Scientist: What is the target?

Colleague: The TrmB N-terminal domain-containing protein, a transcription regulator from Thermoplasmata. The site is a largely helical surface with acidic and hydrophobic patches.

Scientist: Here is the target sequence: MFTWIFGENPFVKVLDFMTDHLDYDYSVSDIAEYSEVSRPSVYRVLPALLEKGIIAKTREVGNSTMYKLDTGNSVVRQMLKFDFELSRLIAESEKVPQATVQKTSAKKNARPQTRHSGVATFS

And the starting nanobody, numbered sequentially along its chain: QVQLQESGGGLVQAGGSLRLSCAASGSTVSGRYMTWYRQAPGKQREWVATMFLGLPDEYASSVEGRFTLSRDNAKNTVYLQMNSLKPEDTAVYYCNLQRHRRHYWGQGTQVTVSS

Folding the sequences together gives this model.
Amino acid sequence: MFTWIFGENPFVKVLDFMTDHLDYDYSVSDIAEYSEVSRPSVYRVLPALLEKGIIAKTREVGNSTMYKLDTGNSVVRQMLKFDFELSRLIAESEKVPQATVQKTSAKKNARPQTRHSGVATFS
Amino acid sequence: QVQLQESGGGLVQAGGSLRLSCAASGSTVSGRYMTWYRQAPGKQREWVATMFLGLPDEYASSVEGRFTLSRDNAKNTVYLQMNSLKPEDTAVYYCNLQRHRRHYWGQGTQVTVSS
């Protein structure tokens, strides 16, 4: 939800992706792809997130370092609660997407699969 | 293809109990949020309760102490145990999963509390 309130700059997009995907760690290439931010921009964003303890390194996989949101950090936990309050504003509004569940046309429109292209968890 | 299916609604006397279920497919219930909303006829949808990953669960003040969240990860299901039901709890109850700026809704389950 952070991109909804703060805009679409690289820092906000990376943060929004990482807060939306708590169960996994990700490489720089994964972060770039799924947040829709260039690899150079991810490399500019990550140091601040690491320094503030918002993300942490988890492991090395081949030549890639993996990163994850640090939910042990109390600031991160407050960020997640704030994100929930933004989500709630949408969910309580008149724009609730039952029509989106059946949405893509009258019938095509409904939850077309609701497959979020590009950034969904790989479940 | 996140899909949510609510069940467990029905008619109950005031003071009674029901347990609602929200079964998920295409995503785990162990995601960041699983949330219950309700909507009575002619009213806006209102928040009821949220199950967080790594945070205490939260409840609307109108239901705190009466409603309890739980989950069964093996069944990929979240439950809302509703005790001490009141006529004002009458509504359609929806479960909600948010993933990557998308809200996924079930079809809703009707709860009716008679006095």

Colleague: All structures and binding effects here are computed, not measured. Each candidate mutates the working design, the best nanobody so far, and is compared with it.

Scientist: How would you rate T28S with R32N, both in CDR1?

Colleague: Negative for affinity, most likely. Arg32 forms salt bridges with the target's Asp20 and Asp83, which neutral asparagine cannot do, while Thr28 has no lasting contact. The candidate cannot be placed reliably, so the cause is uncertain.

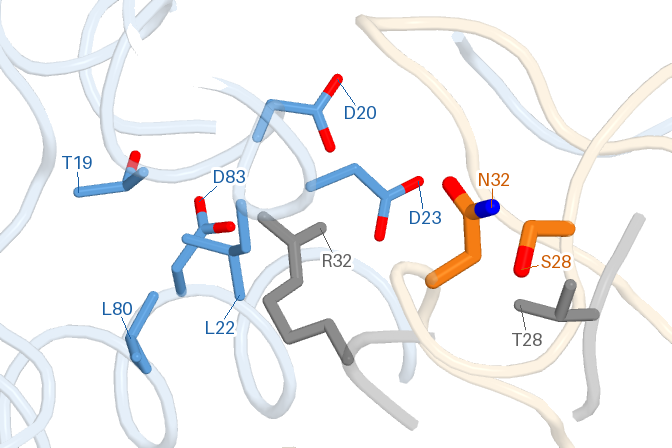
R32N and T28S by target Thr19, Asp20 and Asp83, with old side chains gray, new ones orange and target residues blue. Here and below, any dashes link polar atoms that lie close in one sampled model; the text follows the consensus of the predictions, so the two can differ.

Scientist: Suppose we introduce S30K in CDR1 and R99N in CDR3?

Colleague: Binding would probably weaken. Ser30 only grazes the target's Asp23, and Arg99 its Asp20. With no trustworthy pose, the contacts don't explain the loss.

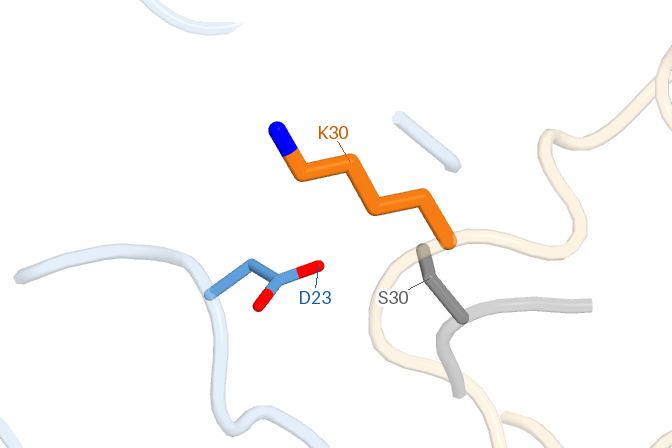
S30K beside target Asp23.

Scientist: How does R32N with H100G, in CDR3, compare?

Colleague: It is predicted to bind worse. Its placement is uncertain, but His100 touches the target only lightly, so I suspect the loss of Arg32's charge.

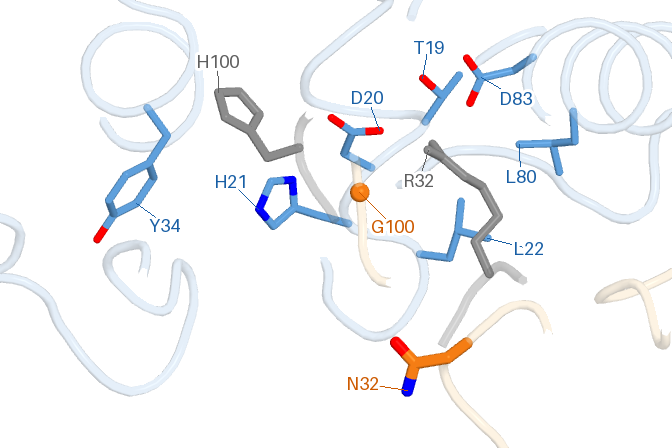
R32N and H100G near target Thr19, Asp20, His21 and Asp83.

Scientist: Which way do Y33I in CDR1 and E58D in CDR2 shift affinity?

Colleague: Likely downward, with no dependable pose. Tyr33 hydrogen-bonds to the target's Asp83 and Leu80 backbone and rests against Phe84; isoleucine lacks its ring and hydroxyl. Shorter aspartate may also miss Glu58's salt bridge to target Lys81.

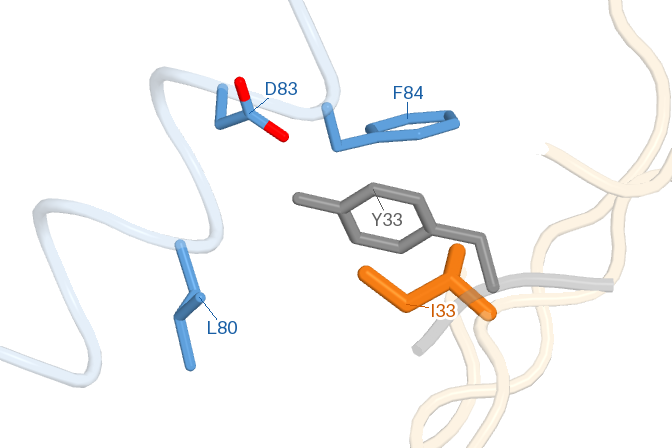
Y33I laid onto the earlier pose, by target Leu80, Asp83 and Phe84.

Scientist: Your rating for T35I in CDR1 with Y104S in CDR3?

Colleague: Probably negative. Thr35 just brushes the target's Phe84, and Tyr104 its Arg115. Those faint contacts offer no explanation, and the new pose is unclear.

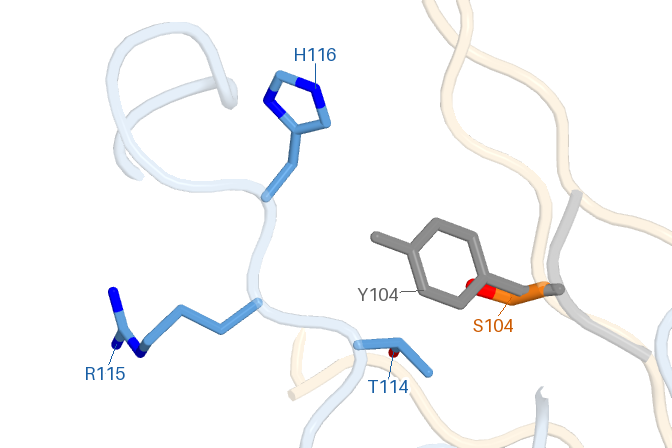
Y104S laid onto the earlier pose, near target Arg115.

Scientist: What would L55Y, in CDR2, and R99K do?

Colleague: They would probably weaken binding. Leu55 lies against the target's Arg77 and Lys81, where tyrosine may be too bulky, whereas R99K keeps its charge. Without a reliable pose, that is conjecture.

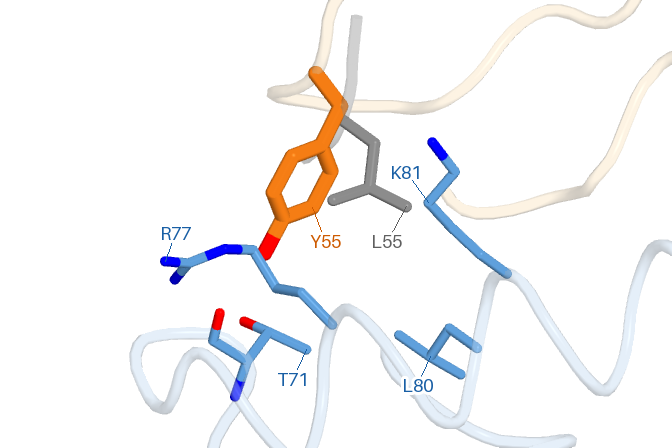
L55Y laid onto the earlier pose, by target Arg77 and Lys81.

Scientist: How does the binder fare with T28S and F52A?

Colleague: Worse, by prediction. Phe52 in CDR2 meets the target's Phe84, and alanine would leave little to cover that ring, though the candidate's position is unresolved.

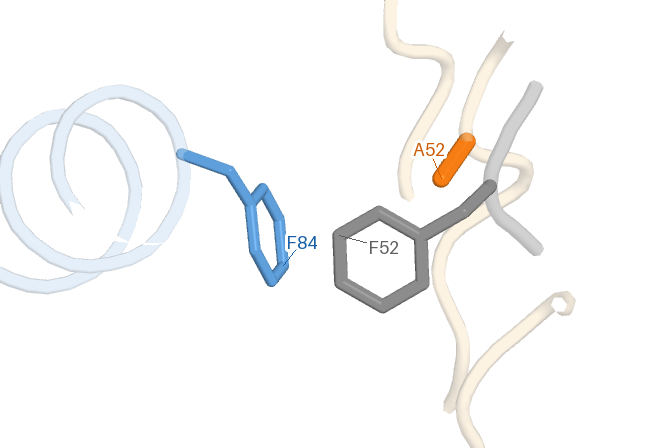
F52A beside target Phe84.

Scientist: Where does affinity go with Y33N and L55Q?

Colleague: Sharply down, it is predicted. No credible pose emerges, but polar amides plausibly replace Tyr33 and Leu55 poorly against the target's Phe84 and the hydrocarbon stems of its Arg77 and Lys81.

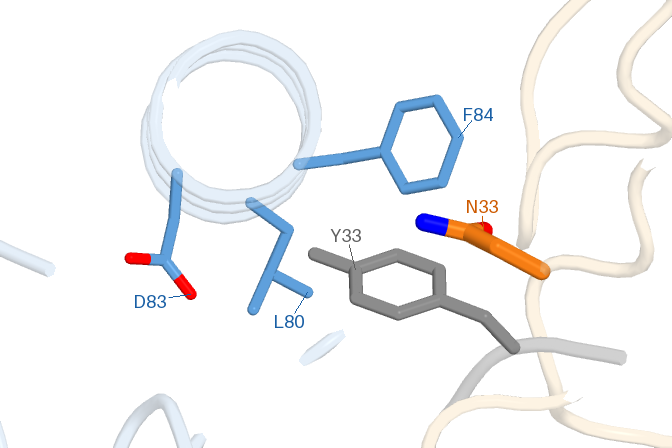
Y33N by target Leu80, Asp83 and Phe84.

Scientist: How do you rate S30H with G54A, in CDR2?

Colleague: Strongly positive, most likely, and this becomes the working design. His30 hydrogen-bonds to the target's Asp23, which serine only skimmed. Ala54 nestles against target Thr71, where glycine merely grazed Arg77. The binder shifts, gaining hydrogen bonds to the target's Asp16 and its Asp20 and Leu22 backbones, though Tyr33 loses its bond to the Asp83 side chain. Neither mutation can be credited alone.

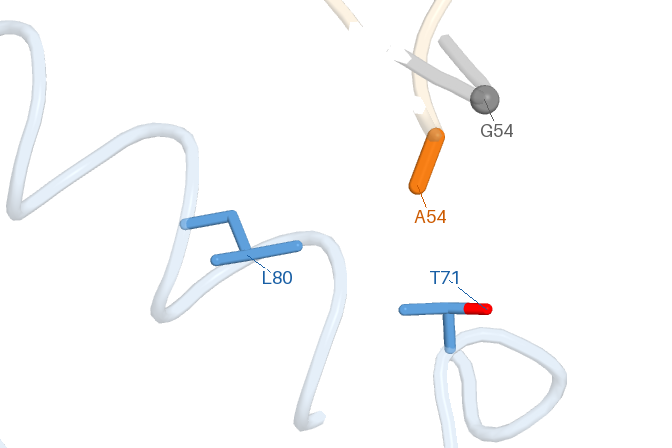
G54A near target Thr71 and Leu80.

Scientist: Suppose R32N and H100G go into this design?

Colleague: Binding would probably weaken greatly. Asn32 holds no steady contact, forfeiting the salt bridges to the target's Asp20 and Asp83. Gly100 loses histidine's hydrogen bonds to target Met1, Asp16 and Asp20 as the pose moves.

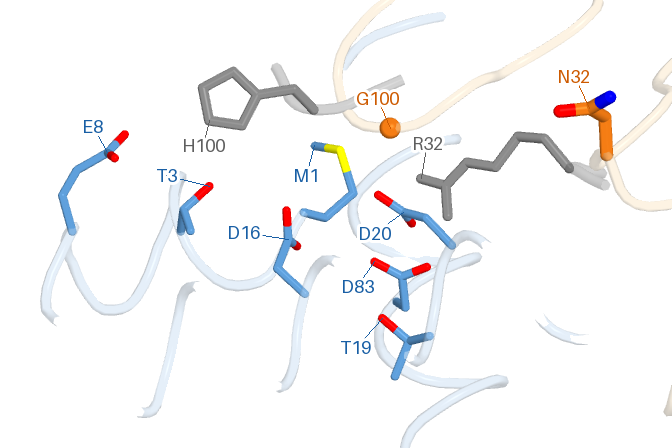
H100G and R32N near target Met1, Asp16, Asp20 and Asp83.

Scientist: How does H100G with H103Q, also in CDR3, compare?

Colleague: It is expected to bind better, and becomes the working design. Gly100 gives up the target's Asp16 but keeps backbone bonds to Met1 and Asp20. His103 simply leaned on target Ser87 and Ala91; glutamine's flexible amide hydrogen-bonds to Ser87's side chain and backbone. Tyr33 also regains its Asp83 bond. Glycine thus seems tolerable, which points to R32N in the previous loss.

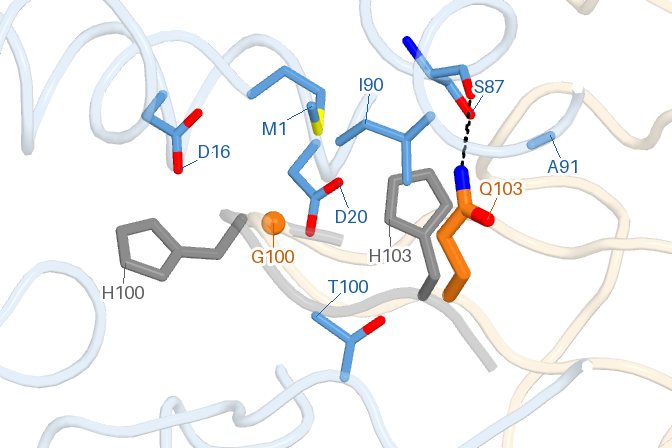
H103Q and H100G near target Met1, Asp20, Ser87 and Ile90.

Scientist: Which direction for R32N with R101G, in CDR3?

Colleague: Affinity likely drops. Asn32 settles against the target's Leu22 and Leu80 instead of pairing with the aspartates. Gly101 gives up arginine's contact with target Trp4 and its salt bridge to Glu8. Either could contribute.

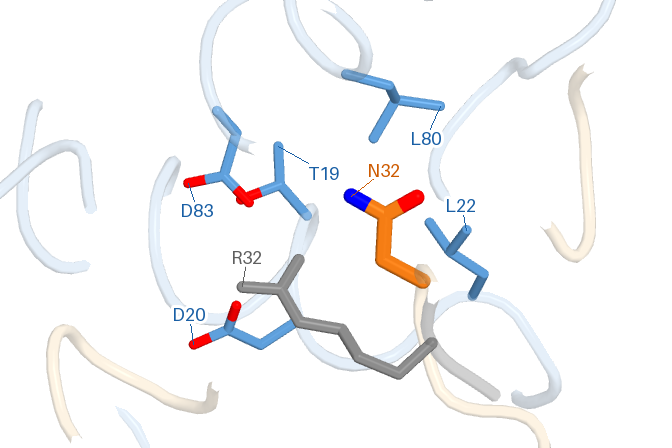
R32N among target Asp20, Leu22, Leu80 and Asp83.

Scientist: And your rating for G31A, in CDR1, with R101S?

Colleague: Positive, most likely, so we carry both forward. Ser101 trades the target's Trp4 and Glu8 for a hydrogen bond to Thr3. Ala31 loses glycine's backbone bond to target Leu22, but in the shifted pose Ala54 reaches that leucine and Leu53 meets target Asp23. These exchanges don't clearly explain the gain, though the Glu8 bridge appears dispensable.

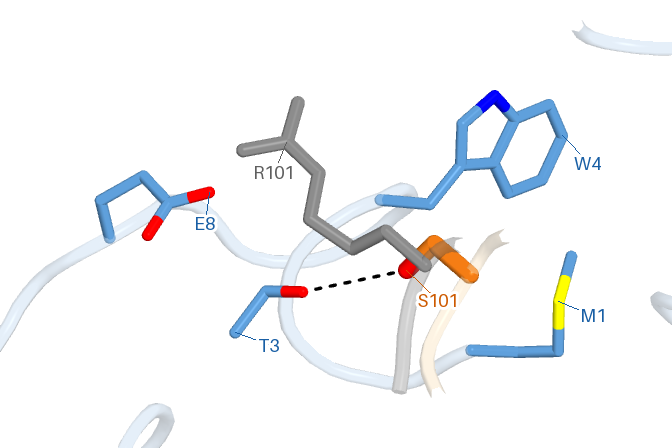
R101S near target Thr3, Trp4 and Glu8.

Scientist: What if we introduce Y33R and F52L?

Colleague: Binding would probably fall steeply. Arg33 forms a salt bridge with the target's Asp83, and Leu52 still touches its Phe84, but Arg32 loses its own Asp83 bridge. The arginines may compete, and both mutations remove aromatic rings from beside Phe84.

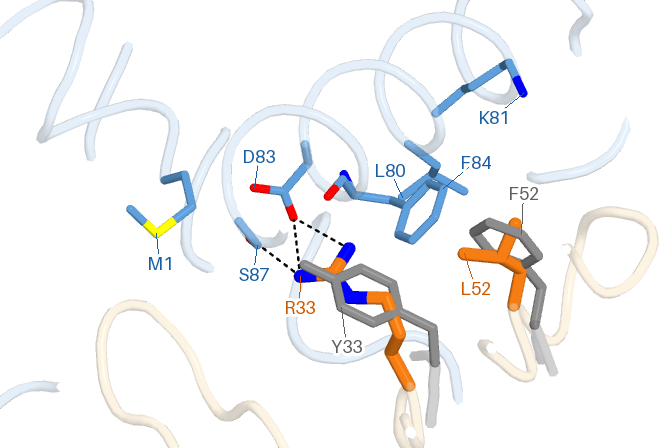
Y33R and F52L around target Asp83, Phe84 and Ser87.

Scientist: How does the binder compare after Y33H and T50F, in CDR2?

Colleague: It is predicted to bind much worse. His33 hardly reaches the target, losing tyrosine's hydrogen bonds to Asp83. Phe50 contacts target Phe84 as threonine did, but its bulk may displace the binder, whose Arg32 loses the Asp20 bridge.

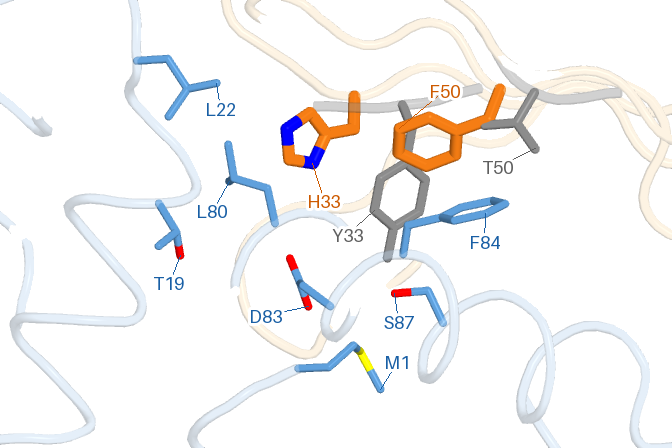
Y33H and T50F near target Leu80, Asp83 and Phe84.

Scientist: Which way do R32Y and R99H move affinity?

Colleague: Likely far downward. Tyr32 finds the target's Leu22 and Leu80, and His99 still touches its Asp20, but both arginines' salt bridges disappear. Extra hydrophobic contact apparently cannot replace charge pairing here.

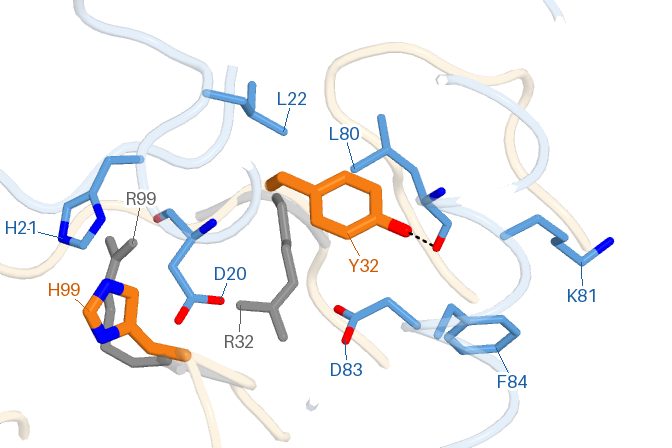
R32Y and R99H near target Asp20, Leu22, Leu80 and Asp83, with the old binder laid onto the new pose.

Scientist: How would you rate R99Y with Q103L?

Colleague: Negative, most likely. Tyr99 hydrogen-bonds to the target's His21 and Lys108 backbone but surrenders the Asp20 salt bridge. Leu103 sits against target Ile90 and Ala91, unable to make glutamine's bonds to Ser87. The lost polar pairings seem to outweigh the new contacts.

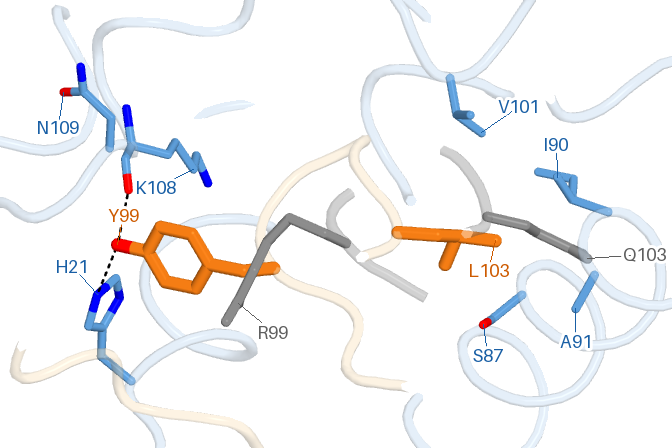
Q103L and R99Y near target His21, Ser87, Ile90 and Lys108.

Scientist: Suppose we make R32E and S101R?

Colleague: Binding would probably weaken. Arg101 keeps a bond to the target's Thr3 and recovers Trp4 and Glu8. But Glu32 puts negative charge beside target Asp20 and Asp83, and Arg99 loses its salt bridge, so repulsion is a plausible cause.

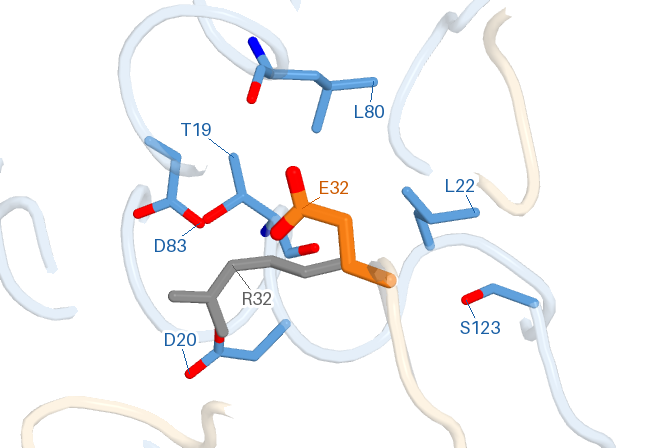
R32E near target Asp20 and Asp83, with the old binder laid onto the new pose.

Scientist: Which design is best overall?

Colleague: The one carrying S30H, G31A, G54A, H100G, R101S and H103Q. It has a confidently modelled interface and is predicted to bind far better than the start.

Its sequence is: QVQLQESGGGLVQAGGSLRLSCAASGSTVHARYMTWYRQAPGKQREWVATMFLALPDEYASSVEGRFTLSRDNAKNTVYLQMNSLKPEDTAVYYCNLQRGSRQYWGQGTQVTVSS

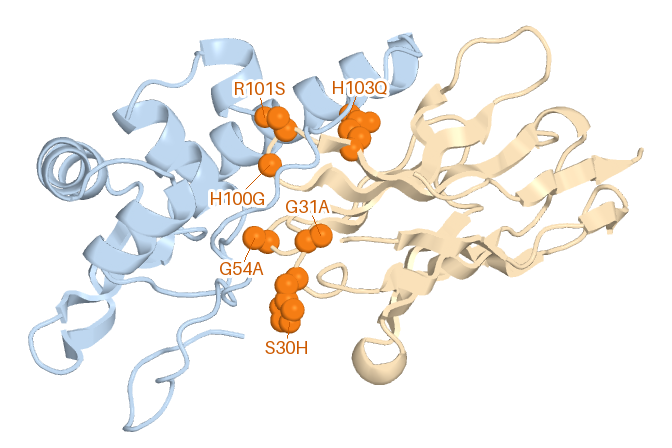
The final complex, target pale blue and binder pale orange, with side chains that differ from the start as orange spheres.

Scientist: So what does this target want from a binder?

Colleague: The predictions favor positive charge at its acidic patch, with the binder's Arg32 pairing with Asp20 and Asp83, and Arg99 with Asp20. They favor Tyr33, whose hydroxyl and ring suit the target's Asp83 and Phe84, with the binder's Trp47 and Phe52 also covering Phe84, and Leu55 against target Arg77, Leu80 and Lys81.

Around that core, they favor hydrogen-bonding side chains: His30 for the target's Asp23, Ser101 for its Thr3 and Gln103 for its Ser87. Small residues fit at binder positions 54 and 100.

They disfavor neutral or acidic residues at 32, replacing Tyr33 or Arg99, and shrinking Phe52. Since the mutations all come in pairs, each individual preference remains an inference.